The surface this nanobody covers on its target, a ferrous iron transporter FeoA-like domain-containing protein, brings together the start of the chain, a central loop and a helix near the far end. It offers a phenylalanine and several methionines, with positively charged side chains nearby.

Target sequence: MTPLSFLNEGTRARITRVTGGRSVLAKLMAIGLVPGSELKVIRNQMAGPLIVAVGDTQLALGRGLAMKILVEVE

Starting nanobody: EVQLVESGGRLVRTGGSLRLSCAASGFTSRIYDIGWFRQAPGKEREVVAAINTRDGIPTHASFVKGRFTISRDNAKNTVYLQMNSLKPEDTAVYYCAAKALISPKTDEGRGYWGQGTQVTVSS

Modelled complex:
Amino acid sequence: MTPLSFLNEGTRARITRVTGGRSVLAKLMAIGLVPGSELKVIRNQMAGPLIVAVGDTQLALGRGLAMKILVEVE
Amino acid sequence: EVQLVESGGRLVRTGGSLRLSCAASGFTSRIYDIGWFRQAPGKEREVVAAINTRDGIPTHASFVKGRFTISRDNAKNTVYLQMNSLKPEDTAVYYCAAKALISPKTDEGRGYWGQGTQVTVSS
Repeated sequence: MTPLSFLNEGTRARITRVTGGRSVLAKLMAIGLVPGSELKVIRNQMAGPLIVAVGDTQLALGRGLAMKILVEVE
Repeated sequence: EVQLVESGGRLVRTGGSLRLSCAASGFTSRIYDIGWFRQAPGKEREVVAAINTRDGIPTHASFVKGRFTISRDNAKNTVYLQMNSLKPEDTAVYYCAAKALISPKTDEGRGYWGQGTQVTVSS
């Protein structure tokens, strides 16, 4: 289990846990992310947003939100 | 300015133990992920373990299988990696790394790397 914010670009992973309680989970659900969602890290640079691909859609995540997402690398 | 300084890497025999330390300084935010990556020759860096400073929840890559434990000394702002049952495949440069939230309004963050410490596990 690994923080999403730490994954290398190109890594595929599945969301296993969200920290920060029900308000954070609701925020993620509103953009289509839940525990069990599969994603691929598209961009994770020293600065800027974390960009992930979920199916055919790309999502930009702020770092505060990304820090609350734990994943299993696949 | 943020600085991450690793120490503790050395030569150790298979089955041995080693503790790495990372001294962190210069953070303006108290909210960050901090942890350990490793890079063996010819391989990509891979995450080993991490801890978030807000909730203190340790995370470990599945390949460590309980052999490594991350911990944090809040008073000294130091993160440790206790490595037990070391194997030759654990030979790598171990890097301290952090991902910090620098602007809550824009949800902006920044990453930082230490210079690395060599761990060598002999047969």

Every structure and outcome here comes from a computational prediction, and none has been checked by experiment. Residues are numbered sequentially along each chain, without an antibody numbering scheme. Each trial edits the best design so far, called the incumbent.

## Trial 1: D33L/K99E/P104A

With D33L in CDR1 and K99E/P104A in CDR3, the design is far more likely to bind, by the model, and becomes the incumbent. Lys99 sat close to the target's Arg63, a like charge, whereas Glu99 forms a salt bridge with it and takes over Asp33's hydrogen bond to target Ser5. Leu33 nestles against target Pro3, Phe6 and Met67, and Ala104 adds a backbone hydrogen bond to target Lys27. Better matching of charge and hydrophobic surface probably helps, though no single edit can be credited.

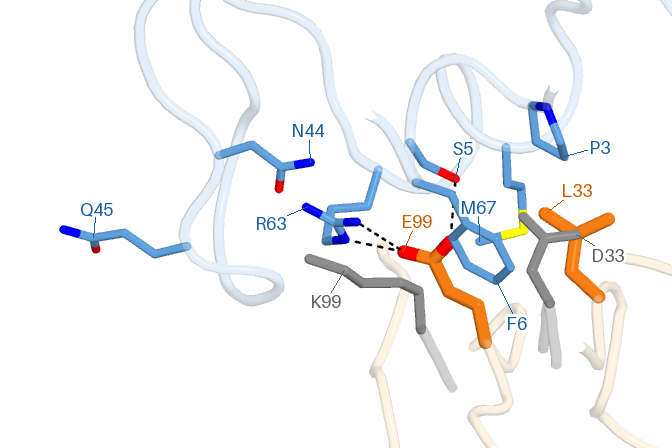
K99E and D33L, with old side chains in gray, new ones in orange, and target residues including Phe6, Arg63 and Met67 in blue. Each close-up shows one of several predicted models, with close polar atoms joined by dashes; the text counts only contacts that most of the models share.

## Trial 2: D107T

D107T, in CDR3, makes predicted binding far less likely. Asp107 forms a salt bridge with target Lys27 and backbone hydrogen bonds with target Arg63 and Gly64. The variant cannot be placed reliably, but threonine gives up a negative charge that plausibly suits the start of this helix.

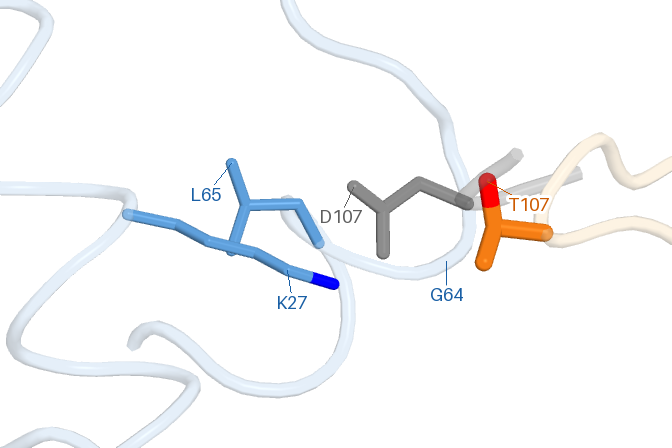
D107T beside target Lys27, Gly64 and Leu65.

## Trial 3: N52D

The model rates N52D, in CDR2, less likely to bind. Both side chains only graze target Thr19, so direct contacts explain little. Elsewhere, binder Tyr32 loses its hold on target Thr19 and Lys68, and binder Arg54 sits near that like-charged lysine.

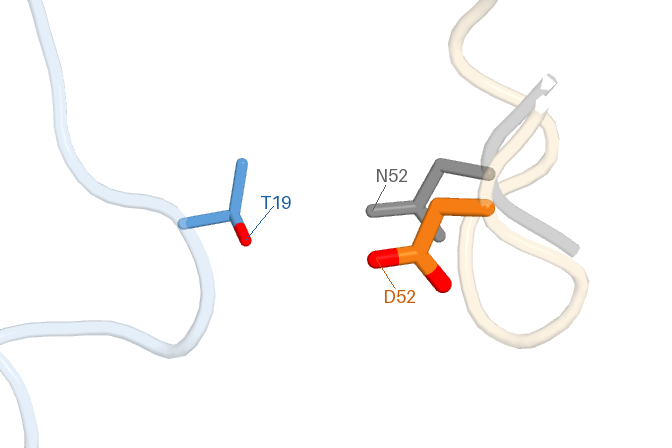
N52D beside target Thr19.

## Trial 4: Y32H/A100M/L101W

Y32H/A100M/L101W, spanning CDR1 and CDR3, lowers the modelled likelihood of binding. His32 keeps the tyrosine's contact with target Met67 but loses those with Thr19 and Lys68. Met100 stays marginal, Trp101 leans on target Gly64, and binder Asp107 loses its salt bridge. Any of the edits could be responsible.

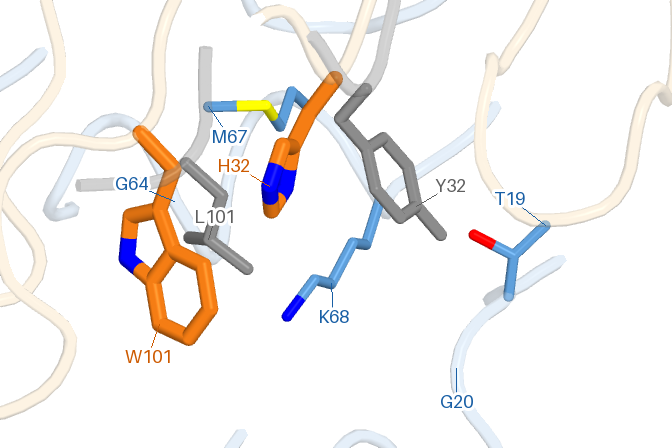
Y32H and L101W near target Thr19, Gly64, Met67 and Lys68.

## Trial 5: D55R

After D55R, in CDR2, the nanobody is far less likely to bind, by the model. Asp55 only brushes target Thr19, and the variant has no dependable pose, so contacts leave the cause open. Added positive charge may be unwelcome near this basic surface.

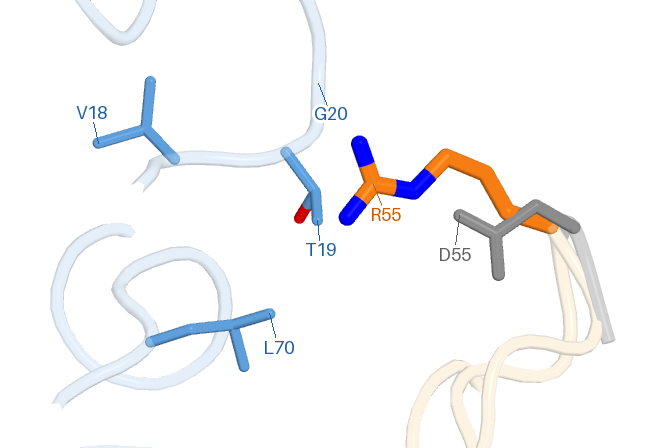
D55R laid onto the incumbent's pose, near target Val18, Thr19 and Leu70.

## Trial 6: L33I/D55N/D107R

L33I/D55N/D107R alters all three CDRs and is predicted to be far less likely to bind. No trustworthy complex emerges. Reversing Asp107's charge beside target Lys27 is a natural suspect, but reshaping Leu33 against target Phe6 or neutralizing the peripheral Asp55 could also contribute.

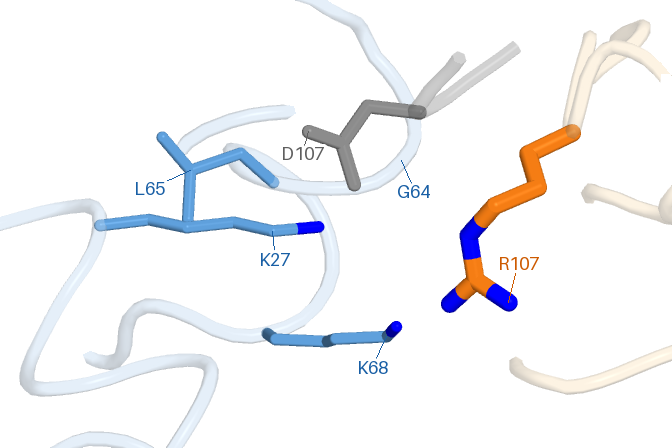
D107R laid onto the incumbent's pose, near target Lys27, Gly64 and Lys68.

## Trial 7: Y32D

Y32D, in CDR1, is more likely to bind according to the model, and joins the incumbent. Asp32 still touches target Met67 while giving up Thr19 and Lys68. Binder Ser62 gains a hydrogen bond to target Glu72, and binder Asp107 trades its salt bridge and a backbone pairing for side-chain hydrogen bonds to the backbone of target Gly64 and Leu65.

Trial 4 shows similar shifts with the opposite outcome, so they cannot be the whole explanation. A negative charge near target Lys68 may be what helps.

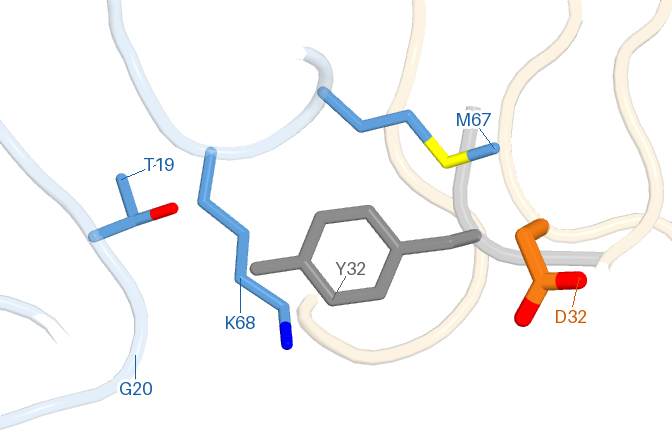
Y32D near target Thr19, Met67 and Lys68.

## Trial 8: D107Y

D107Y leaves the design far less likely to bind, by the model. Tyr107 makes a hydrogen bond to target Ser23 and spreads across Val24, Lys27 and the nearby helix. Yet the aspartate's side-chain bonds to the helix backbone disappear, as does the backbone bond between binder Gly111 and target Met46. Broader contact apparently cannot replace well-placed polar bonds.

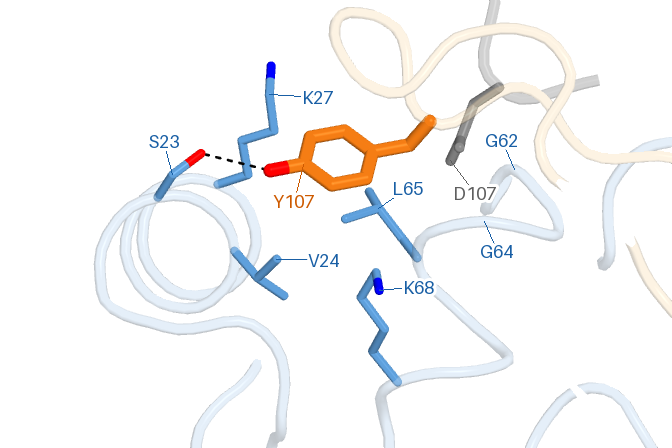
D107Y among target Ser23, Val24, Lys27, Gly64 and Leu65.

## Trial 9: G111E

Binding is computed to be far less likely with G111E, in CDR3. Gly111 pairs its backbone with that of target Met46, while the variant yields no reliable pose. One possibility is that the new carboxylate repels the binder's own Glu99.

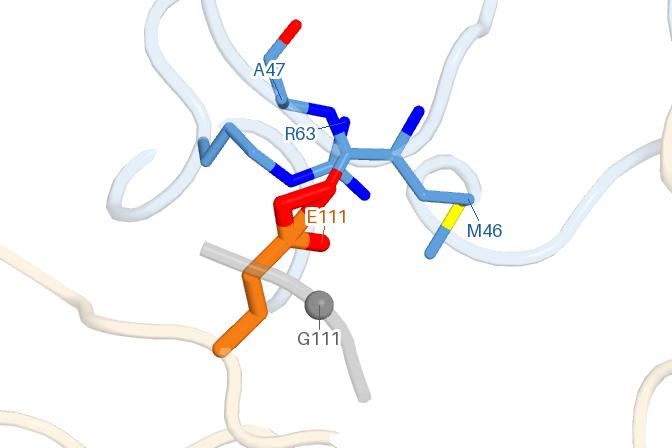
G111E laid onto the incumbent's pose, near target Met46, Ala47 and Arg63.

## Trial 10: S29N/G109W/R110Y

S29N/G109W/R110Y is about as likely to bind as the incumbent, by the model, and is not kept. In CDR3, Trp109 lies against target Arg63, Gly64 and Met67, where glycine made little contact, but binder Leu101 loses Gly64 and Met67. These changes may cancel out. Neither Asn29 in CDR1 nor Tyr110 touches the target steadily.

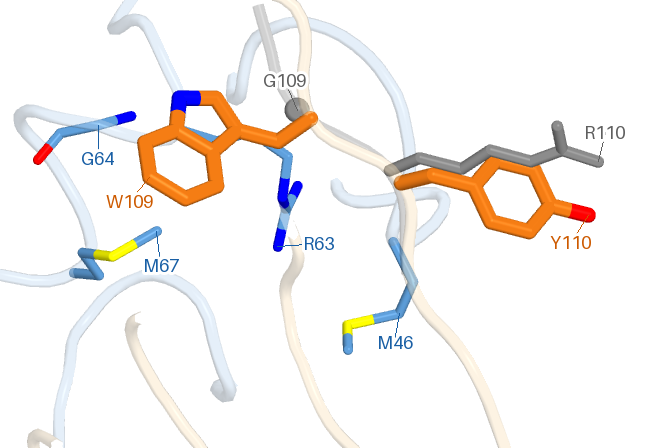
G109W and R110Y near target Met46, Arg63, Gly64 and Met67.

## Trial 11: I34V/E99D/L101Y

The model finds I34V/E99D/L101Y less likely to bind. Position 34, in CDR1, hardly reaches target Phe6 either way. Asp99 preserves the salt bridge but no longer touches target Met46, and Tyr101 lacks leucine's contact with target Met67. Reduced methionine packing may matter, though the edits are not tested separately here.

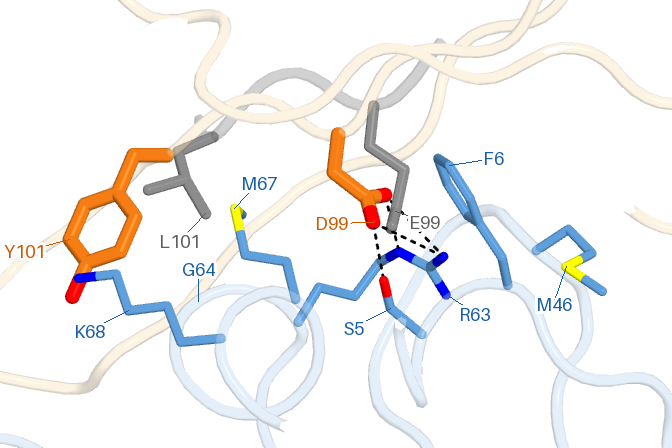
E99D and L101Y near target Phe6, Met46, Arg63 and Met67.

## Trial 12: E99R

E99R makes binding far less likely in the prediction. Glu99 bonds to target Ser5 and pairs with Arg63, and the variant cannot be positioned with confidence. Arginine presumably turns that attraction into repulsion, recalling the original lysine.

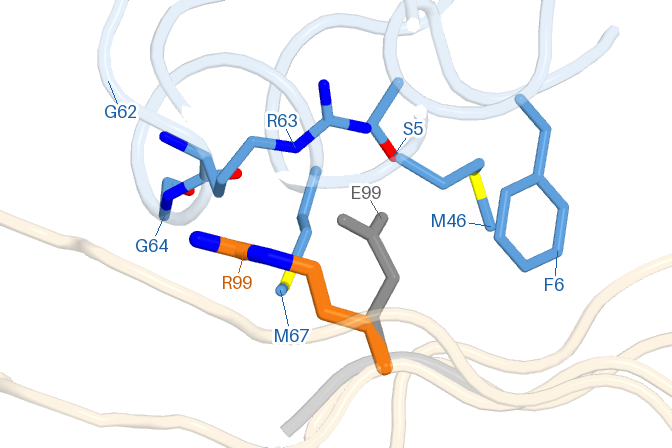
E99R laid onto the incumbent's pose, near target Ser5, Phe6 and Arg63.

## Trial 13: L33Y

With L33Y, the nanobody is far less likely to bind, by the model. Leu33 fits among target Pro3, Phe6 and Met67. Tyrosine may be too large or too polar for that space, although the variant's pose is too uncertain to tell.

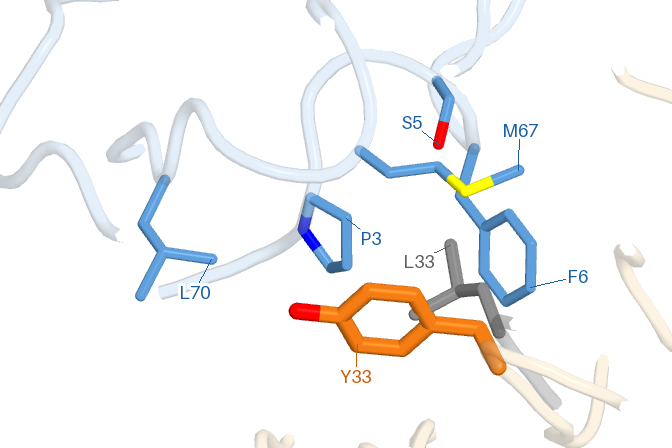
L33Y among target Pro3, Phe6 and Met67.

## Trial 14: G109D

G109D sharply reduces the predicted likelihood of binding. Gly109 skims target Ala47, Gly48 and Arg63. Asp109 instead rests on target Met67 with no salt bridge, and binder Leu101 loses its contacts with the helix. Unlike the tryptophan in trial 10, a small charged group probably offers little in return.

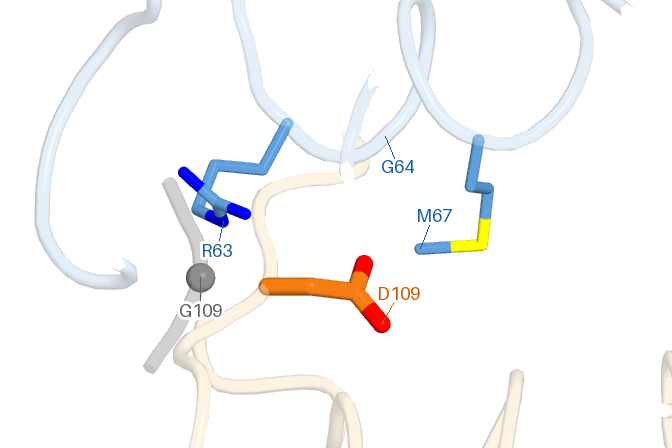
G109D near target Arg63, Gly64 and Met67.

## Trial 15: G35V

By the model, G35V in CDR1 is far less likely to bind. Val35 presses on target Phe6, which glycine scarcely reached, and binder Ala97 also gains contact with the ring, but binder Phe37 and Ala50 lose theirs. Glycine seems to leave the room that Phe6 needs to seat properly.

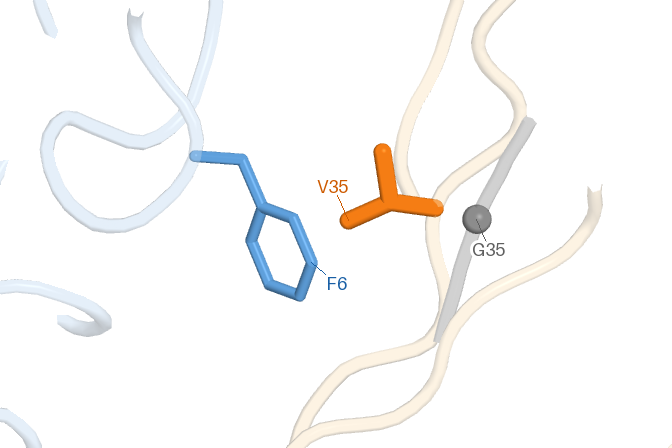
G35V beside target Phe6.

## Trial 16: G111R

G111R makes the design more likely to bind, by the model, and is carried forward. Arg111 keeps glycine's backbone pairing with target Met46, adds packing against Phe6 and Met46, and donates a hydrogen bond to the backbone of target Ser5. These gains appear to outweigh the nearness of target Arg63 and the loss of binder Leu101's contacts, perhaps because binder Glu99 tempers the repulsion.

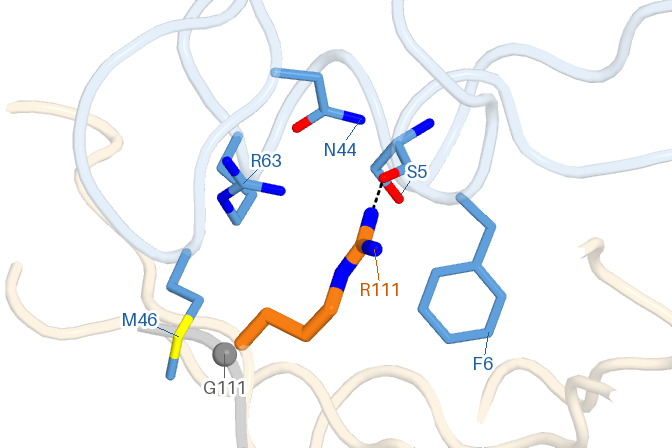
G111R near target Ser5, Phe6, Met46 and Arg63.

## Trial 17: E99D

E99D alone leaves the modelled likelihood of binding essentially unchanged, so Glu99 stays. Aspartate retains the hydrogen bond to target Ser5, the salt bridge with Arg63 and the same packing partners. In this background, charge seems to matter more than length.

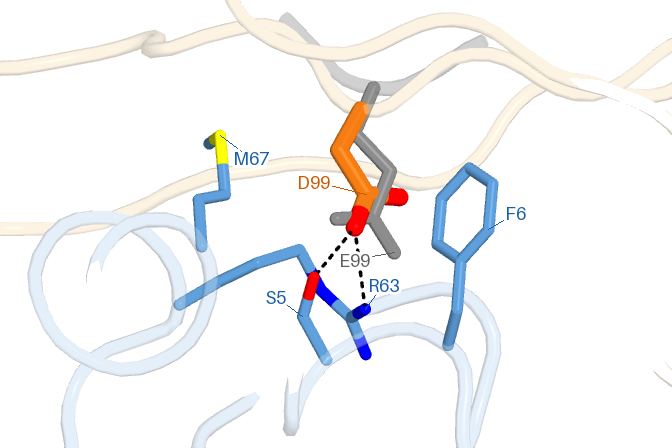
E99D near target Ser5, Phe6, Arg63 and Met67.

## Trial 18: I57T/G109Y/R111Y

I57T/G109Y/R111Y is far less likely to bind, the model predicts. Thr57, in CDR2, remains peripheral, and Tyr109 gains contact with the target helix. Tyr111 still touches target Phe6 and Met46 and adds a hydrogen bond to Arg63, but loses the backbone pairing with Met46. Binder Asp107 likewise loses its pairing with target Arg63. Those backbone losses may explain the drop, though no edit is isolated.

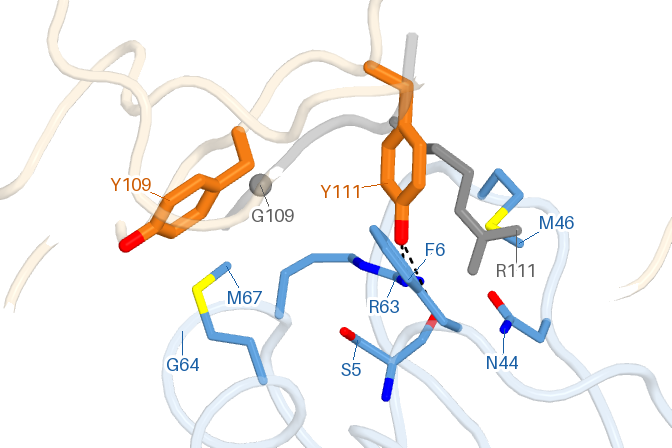
R111Y and G109Y near target Phe6, Met46, Arg63 and Met67.

## The resulting design

The best design carries Y32D/D33L/K99E/P104A/G111R. By the model, it is far more likely to bind than the starting nanobody, and its interface is predicted with confidence.

Final nanobody: EVQLVESGGRLVRTGGSLRLSCAASGFTSRIDLIGWFRQAPGKEREVVAAINTRDGIPTHASFVKGRFTISRDNAKNTVYLQMNSLKPEDTAVYYCAAEALISAKTDEGRRYWGQGTQVTVSS

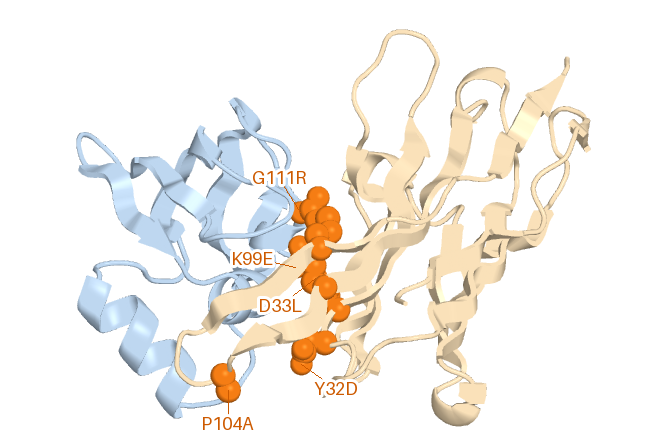
The whole final complex, with the target in pale blue, the binder in pale orange and side chains that differ from the start as orange spheres.

## What this target wants

The predictions favor a fitted hydrophobic pocket around target Phe6, lined by binder Leu33, Phe37, Val47 and Ala50, with Gly35 leaving space. They also favor acidic residues facing the target's basic helix: aspartate at binder position 32, glutamate or aspartate at 99 to pair with target Arg63, and aspartate at 107 to bond to the helix backbone. At binder position 111, they prefer arginine, which adds packing while preserving the backbone bond to target Met46.

On the binder, the predictions argue against crowding the pocket at 33 or 35, placing arginine at 55 or 99, replacing Asp107, and adding acids indiscriminately, since those at 52, 109 and 111 all fare worse. Extra aromatic contact brings no predicted gain in these trials, where it tends to displace existing hydrogen bonds or packing.